Mutational analysis of a minibinder designed against a Cyanovirin-N domain-containing protein

The target was a Cyanovirin-N domain-containing protein from Cladorrhinum samala.

Target sequence: MKFTLATITLGLAALPEFASAAGNFLASCKDIYWINPNFLVATCKKKDGTWMKTRQDMNLCIGLIGDWILYAEDEGHAFYDLPWGVGGAELEGAVITTYGDLDRSSMSKLDLNTMVENRDGYMWCMGHRSAPYSGK

Starting binder sequence: MKTKAEKNVEMFESILAELAGLESVEEVAPVLRKYLGGEADQILKNSEGRTLAEIRELMEKSLARYQERVREERQ

Co-folded model of the target and the binder:
Amino acid sequence: MKFTLATITLGLAALPEFASAAGNFLASCKDIYWINPNFLVATCKKKDGTWMKTRQDMNLCIGLIGDWILYAEDEGHAFYDLPWGVGGAELEGAVITTYGDLDRSSMSKLDLNTMVENRDGYMWCMGHRSAPYSGK
Amino acid sequence: MKTKAEKNVEMFESILAELAGLESVEEVAPVLRKYLGGEADQILKNSEGRTLAEIRELMEKSLARYQERVREERQ
């Protein structure tokens, strides 16, 4: 038995469950898309079994290191600071990609499933609740 | 009381101060984990293959960003 595993297990039994339950909106949200520069849209299942289309301002939940590296940060406002001319952020599935230059040699990927959670039809991240959305 | 932008200026200043003493990129991970906690792993993953100098430059750009936000808050 490794020391690090035993130490982590003994002292943090409740924390691993919190970490494993954070995010995971893909389990109960569908039709996920991005509206540049900063909006995540999805249709999420409510506790009563019905579906709600909802939109989250991801500037509330994502920060920027340098010109292209996205990471979870409360009110990080990353999408106001991405370089103009590299095309903004791109979403594929729940993975958002950003680039630091026009030749795309500087690239970052962030899996939103690690940080976005569905609670009763609303997307939540960093303590911020999304809003109902009826647009396209 | 300090704003979130002011706290971030202090954090990136501390990161840069500790990075300045390093001799190899392998030493970066503990510094980032100290200040950024669990979010450091996402940043380390996306900076894989970067040199120590490149990582310092990334942190310098972030410091400058939060310094500008502090100036904007004080207007």
């Amino acid at each position: 038995m490794k020391f690090t595993l035993a130490t982590i297990t003994l002292g943090l039994a409740a924390l691993p469950e919190f970490a494993s339950a954070a995010g995971n909106f893909l389990a109960s949200c569908k039709d996920i898309y991005w509206i540049n520069p900063n909006f995540l849209v999805a249709t999420c299942k409510k506790k009563d079994g019905t579906w709600m289309k909802t939109r989250q301002d991801m500037n509330l939940c994502i920060g920027l290191i340098g010109d292209w590296i996205l990471y979870a940060e409360d009110e990080g406002h990353a999408f106001y600071d991405l370089p103009w001319g590299v095309g903004g952020a791109e979403l594929e599935g729940a993975v958002i990609t950003t680039y630091g230059d026009l030749d795309r040699s500087s690239m970052s990927k962030l899996d939103l499933n690690t940080m976005v959670e569905n609670r009763d039809g609303y997307m939540w991240c960093m303590g911020h609740r999304s809003a109902p959305y009826s647009g396209k | 009381m300090k704003t979130k932008a002011e706290k971030n200026v202090e954090m990136f200043e501390s990161i840069l101060a500790e990075l300045a003493g390093l001799e190899s990129v392998e030493e970066v991970a503990p510094v980032l984990r100290k200040y950024l906690g669990g979010e450091a792993d996402q940043i380390l993953k996306n900076s894989e293959g970067r040199t120590l100098a490149e990582i310092r430059e990334l942190m310098e750009k972030s410091l400058a960003r939060y310094q500008e936000r502090v100036r904007e808050e004080r207007q």

Structures and binding effects alike were modelled in silico, not measured.

1. The mutation P30A, in helix 2 of the binder, was disfavored by the calculation. Neither proline nor alanine made a steady contact with the target here. Elsewhere, the binder lost the hydrogen bond from Tyr66 to target Glu73, along with packing against target Asp67 and Asp74, so the effect was probably indirect. The starting design remained the parent sequence.

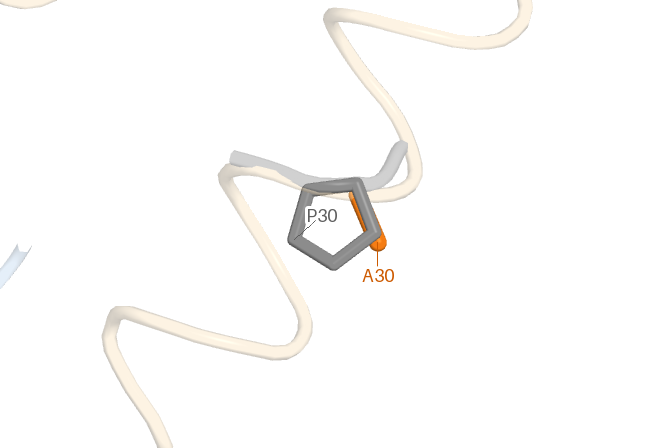
P30A with the old binder laid onto the new pose, the old side chain gray and the new orange; target residues, otherwise blue, are too distant to appear. Each close-up shows one of several predicted models, with close polar atoms joined by dashes; a bond that most other predictions lack is treated as absent in the text.

2. L32F, also in helix 2, left predicted binding essentially unchanged and was not kept. Neither side chain engaged the target. A hydrogen bond appeared between binder Gln42 and the backbone of target Leu70, without evident benefit.

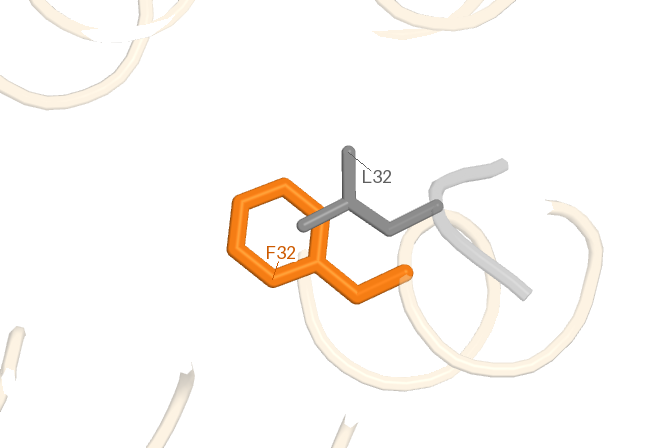
L32F, with no target residue near enough to be drawn.

3. N8K, in helix 1, gave a predicted gain. Asn8 had hydrogen-bonded to target Glu73, whereas lysine packed against that residue and formed a salt bridge with it. A long, positively charged side chain plausibly suited the target's acidic loop of Glu73, Asp74 and Glu75 better than a short, neutral amide. N8K entered the parent sequence.

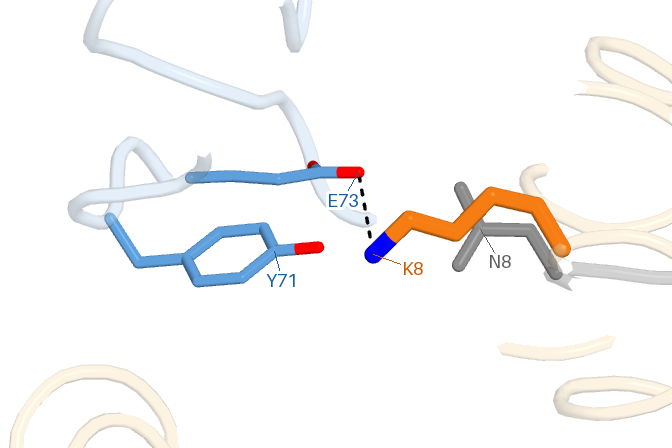
N8K beside target Tyr71 and Glu73.

4. With F12L, in helix 1, the design was expected to be a much weaker binder. Phe12 had rested against target Ile65, but leucine found no steady partner, and binder Ile43 also lost its packing with target Ile69. Although new contacts formed elsewhere, the reach of the aromatic ring seemed important for covering this hydrophobic patch. Phe12 was retained.

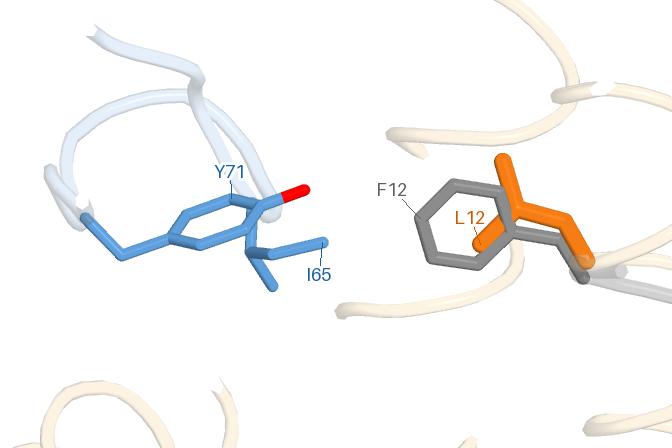
F12L with target Ile65 and Tyr71.

5. Together, L58V and Y66W in helix 4 were predicted to diminish binding sharply. Valine preserved the packing of Leu58 against target Gly66 and Trp68 and added Ile65. Tryptophan gave up the hydrogen bond from Tyr66 to target Glu73 and only grazed Gly76, while binder Asn46 lost contact with target Ile69. The bulky indole may have fitted poorly, but neither mutation was tested alone. Both were discarded.

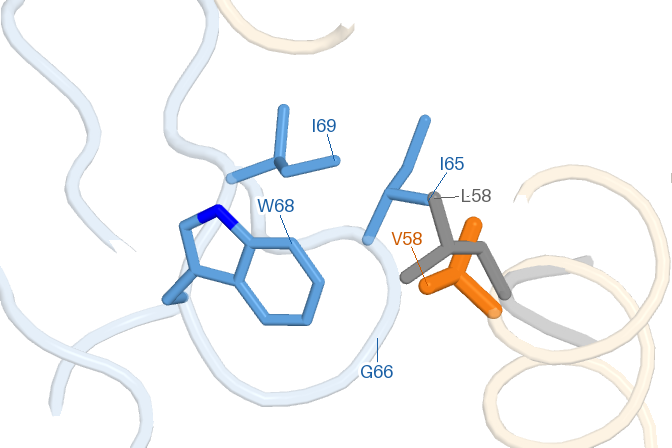
L58V among target Ile65, Gly66, Trp68 and Ile69.

6. Combining R50I, in the loop before helix 4, with S62L, within that helix, made the design far less likely to bind, by the model. In the parent sequence, Arg50 lay against target Trp68 and hydrogen-bonded to Ser106, and binder Ser62 bonded to the backbone of target Gly66. The variant could not be placed reliably on the target and was dropped. Neither hydrophobic side chain could supply those bonds, and leucine may have crowded a site suited to serine.

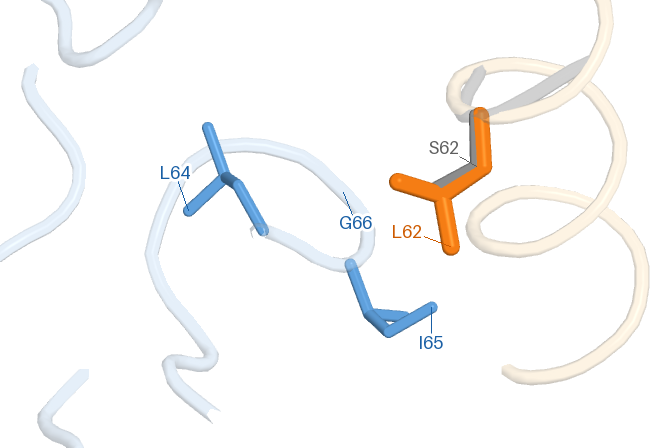
S62L, with the variant laid onto the earlier design's pose near target Leu64, Ile65 and Gly66.

7. A large predicted loss followed from R69M in helix 4. Arg69 had formed a salt bridge with target Asp81, whereas methionine made no lasting contact, and the bond from binder Tyr66 to target Glu73 also disappeared. Since methionine is long and flexible but uncharged, the result suggested that the charged tip of arginine mattered. Arg69 stayed.

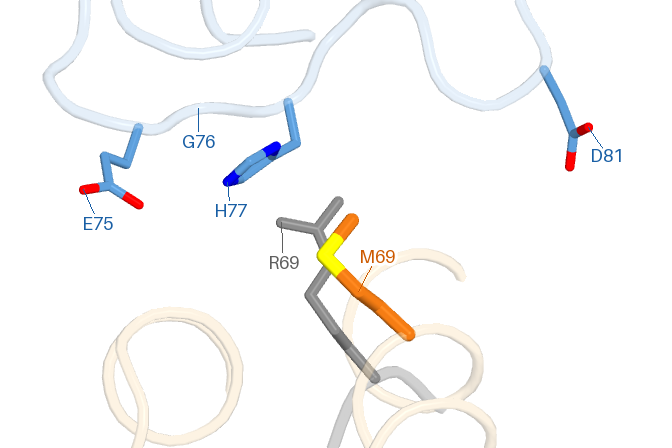
R69M with target Glu75, Gly76, His77 and Asp81.

8. The calculation strongly disfavored K4D in helix 1 paired with R65E in helix 4. Lys4 had formed salt bridges with target Asp74 and Glu75, while binder Arg65 had paired with target Asp81 and bonded to the backbone of Leu64 and Gly66. No dependable binding arrangement emerged for the variant. Repulsion between the new carboxylates and the acidic target was a likely cause, although the share of each charge reversal was unresolved. Neither was kept.

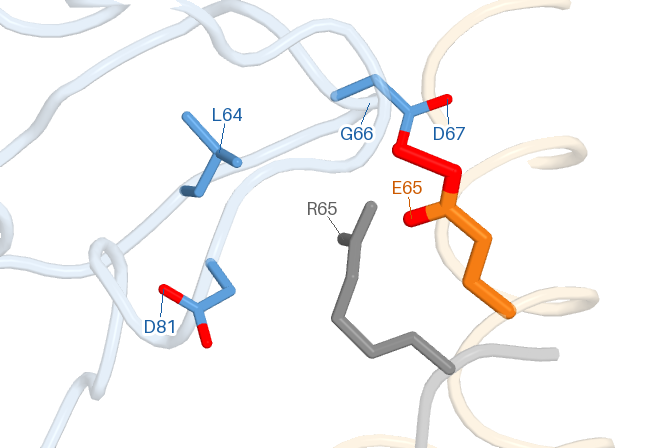
R65E with target Leu64, Gly66, Asp67 and Asp81.

9. Q42N in helix 3 and Y66H in helix 4 were jointly predicted to boost binding. Gln42 had packed against target Tyr71 and Leu110 and bonded to the backbone of Lys109; the shorter asparagine bonded to the backbone of Leu70 instead. Binder His66 preserved the hydrogen bond to target Glu73, and binder Leu58 regained a backbone-to-backbone bond with target Gly66. The smaller residues may have allowed a closer fit, though neither could be credited individually. Both joined N8K in the parent sequence.

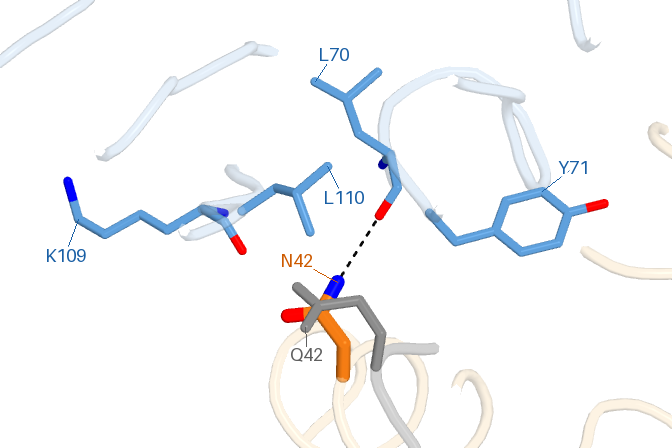
Q42N among target Leu70, Tyr71, Lys109 and Leu110.

10. L36V, in helix 2, was expected to yield a weaker binder. Leu36 had packed against target Tyr71, which the shorter valine scarcely reached. Reduced hydrophobic contact, or the lower helix propensity of valine, may have outweighed a new hydrogen bond from binder Asn46 to target Ser108. The parent sequence was unchanged.

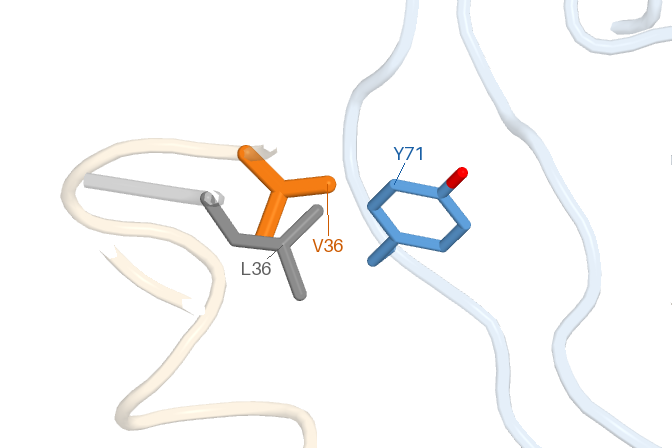
L36V next to target Tyr71.

11. F12L, now made in the updated parent sequence, produced a predicted loss. As in step 4, leucine failed to maintain the contact with target Ile65. Binder Lys8 also lost its packing, and His66 its hydrogen bond, with target Glu73. Contacts gained elsewhere apparently did not compensate, which strengthened the case for keeping phenylalanine.

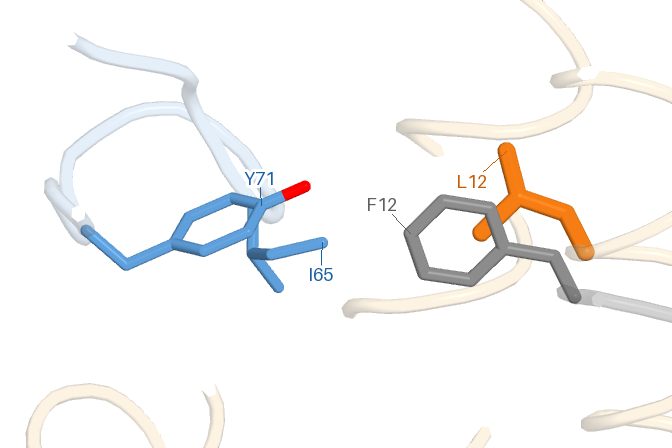
F12L in the updated parent sequence, with target Ile65 and Tyr71.

12. By the model, a design carrying F12K in helix 1 and R69Y in helix 4 was much less likely to bind. Lys12 traded packing on target Ile65 for a salt bridge with Glu73. Binder Tyr69 packed against and hydrogen-bonded to target His77, abandoning arginine's links to Asp81 and the Gly76 backbone. The new interactions seemed poor substitutes for those that the single mutations at these positions had already implicated, and the pair was rejected.

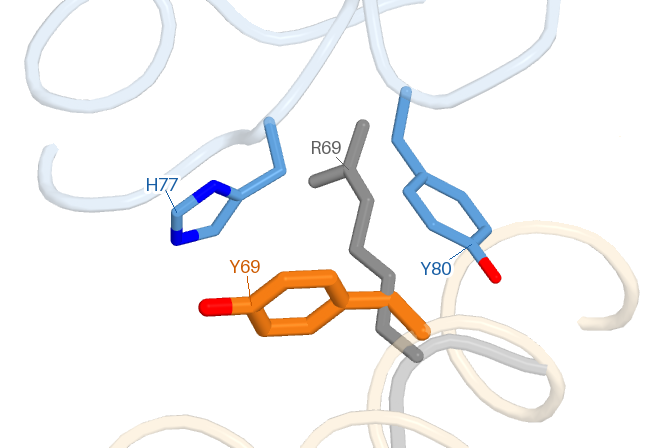
R69Y with the old binder laid onto the new pose, near target His77 and Tyr80.

13. The loop mutation R50H was predicted to diminish binding and was not adopted. Histidine still lay against target Trp68 but lacked arginine's hydrogen bond to Ser106. Bonds from binder His66 to target Glu73 and from binder Arg69 to the target Gly76 backbone were also lost, so the cost may have extended beyond the shorter reach of histidine.

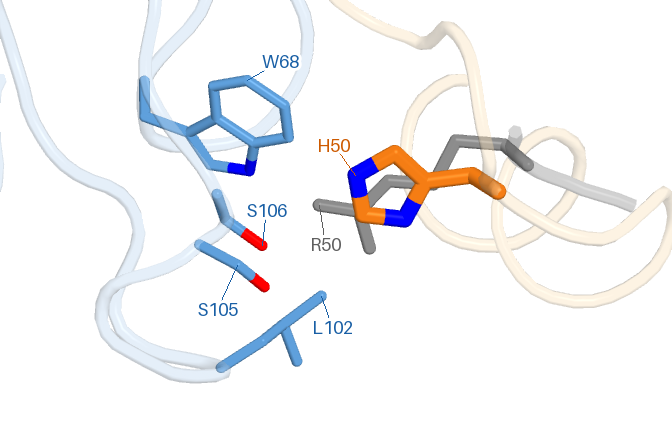
R50H with target Trp68, Leu102, Ser105 and Ser106.

14. M11R, in helix 1, was favored by the calculation. Met11 had no steady partner, whereas arginine formed a salt bridge with target Glu73. Nearby, binder Lys4 gained packing with target Glu75, and binder Lys8 bonded to the backbone of target Asp74 and Glu75. Added positive charge facing the acidic loop apparently outweighed losses in helix 4, including the bond from His66 to target Glu73. M11R was carried into the parent sequence.

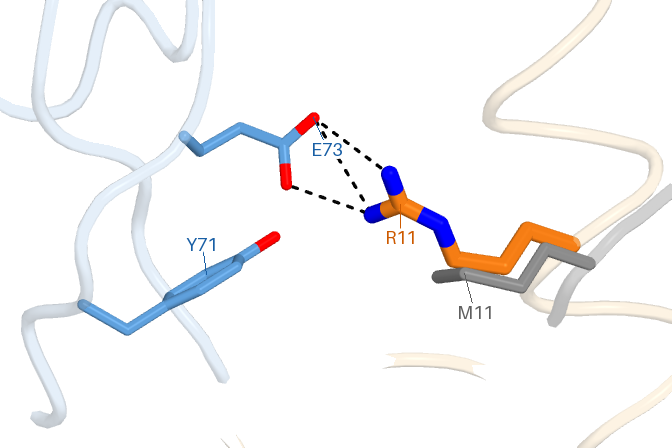
M11R beside target Tyr71 and Glu73.

15. Repeating L36V in this parent sequence led to a predicted loss, and leucine was retained. Both side chains now only brushed target Tyr71, so the contacts did not explain the result. An effect on the stability or internal packing of helix 2 would fit both this step and step 10.

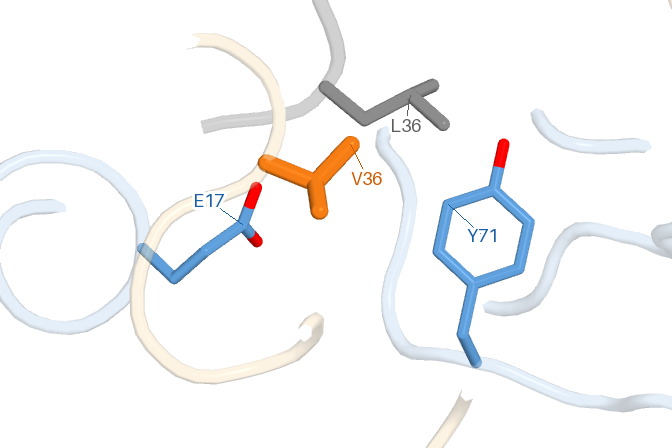
L36V with target Glu17 and Tyr71.

16. With E39W, in helix 3, the design was expected to be a weaker binder. Glu39 had packed against target Tyr71 and Ala72 and bonded to the Ala72 backbone. Of these contacts, tryptophan kept only the Ala72 packing, while also reaching target Met115 and Met126. Binder Arg11 lost its salt bridge with target Glu73. The added hydrophobic contact seemingly did not repay these losses, and Glu39 stayed.

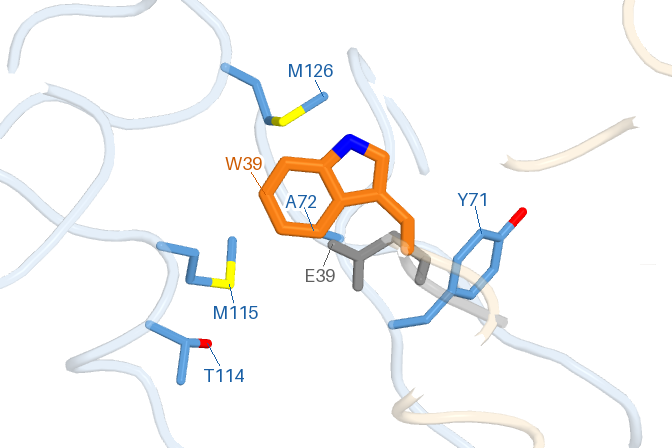
E39W among target Tyr71, Ala72, Thr114, Met115 and Met126.

17. R11H in helix 1, combined with R50Q in the loop, brought a large predicted loss. His11 lacked the salt bridge with target Glu73 and instead touched Leu15 and Phe18, in an N-terminal target segment that binder Lys8 and Phe12 also now contacted. Binder Gln50 retained the packing on target Trp68. Removing two positive charges probably weakened attraction to the acidic site, although their effects were not separated. Neither mutation was kept.

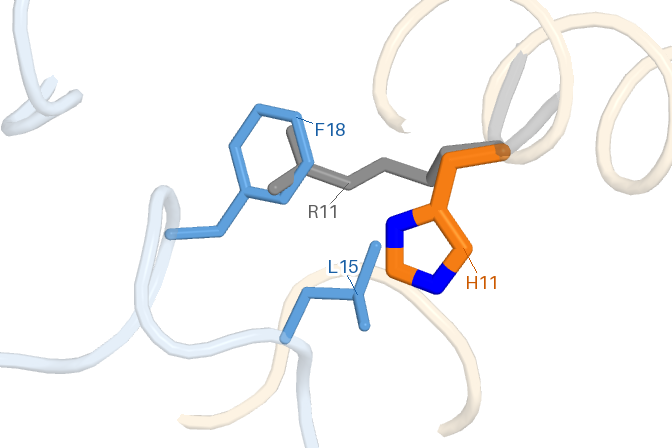
R11H with the old binder laid onto the new pose, near target Leu15 and Phe18.

The best design was that of step 14, which carried N8K, M11R, Q42N and Y66H. It had a confidently modelled interface and was expected to be a much stronger binder than the starting design.

Final binder sequence: MKTKAEKKVERFESILAELAGLESVEEVAPVLRKYLGGEADNILKNSEGRTLAEIRELMEKSLARHQERVREERQ

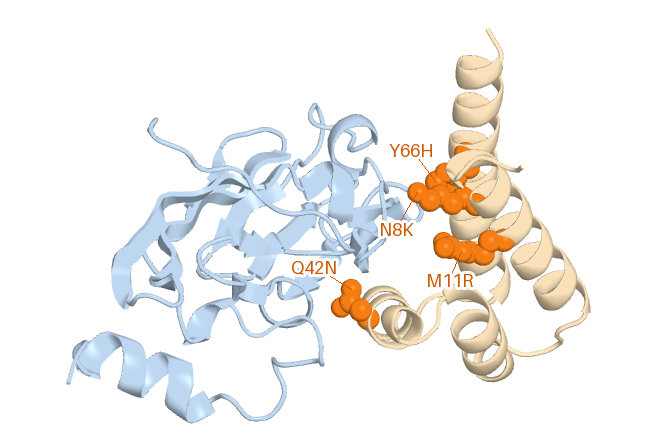
The final complex, with the target pale blue, the binder pale orange and the side chains that differ from the start as orange spheres.

Overall, the predictions favored a binder that surrounded a hydrophobic center with long, positively charged side chains. Lys4, Lys8 and Arg11 faced the target's acidic loop from Glu73 to Glu75, while binder Lys61, Arg65 and Arg69 served target Asp67 and Asp81. At the center, binder Phe12, Ile43, Leu58 and Met59 covered target Ile65, Trp68, Ile69 and Tyr71, with phenylalanine preferred to leucine at position 12. The binder's polar Glu39, Asn42, Asn46 and Ser62 bonded to the target backbone, although Asn42 was favored only as tested together with His66. Arginine was the preferred residue at binder position 50, beside target Trp68.

The calculations argued against removing or reversing the positive charges at the interface, and against replacing backbone-bonding residues with bulky hydrophobic ones, though part of that evidence came from paired mutations. They also favored leaving binder Pro30 and Leu36 in place, even though these residues had little or no contact with the target.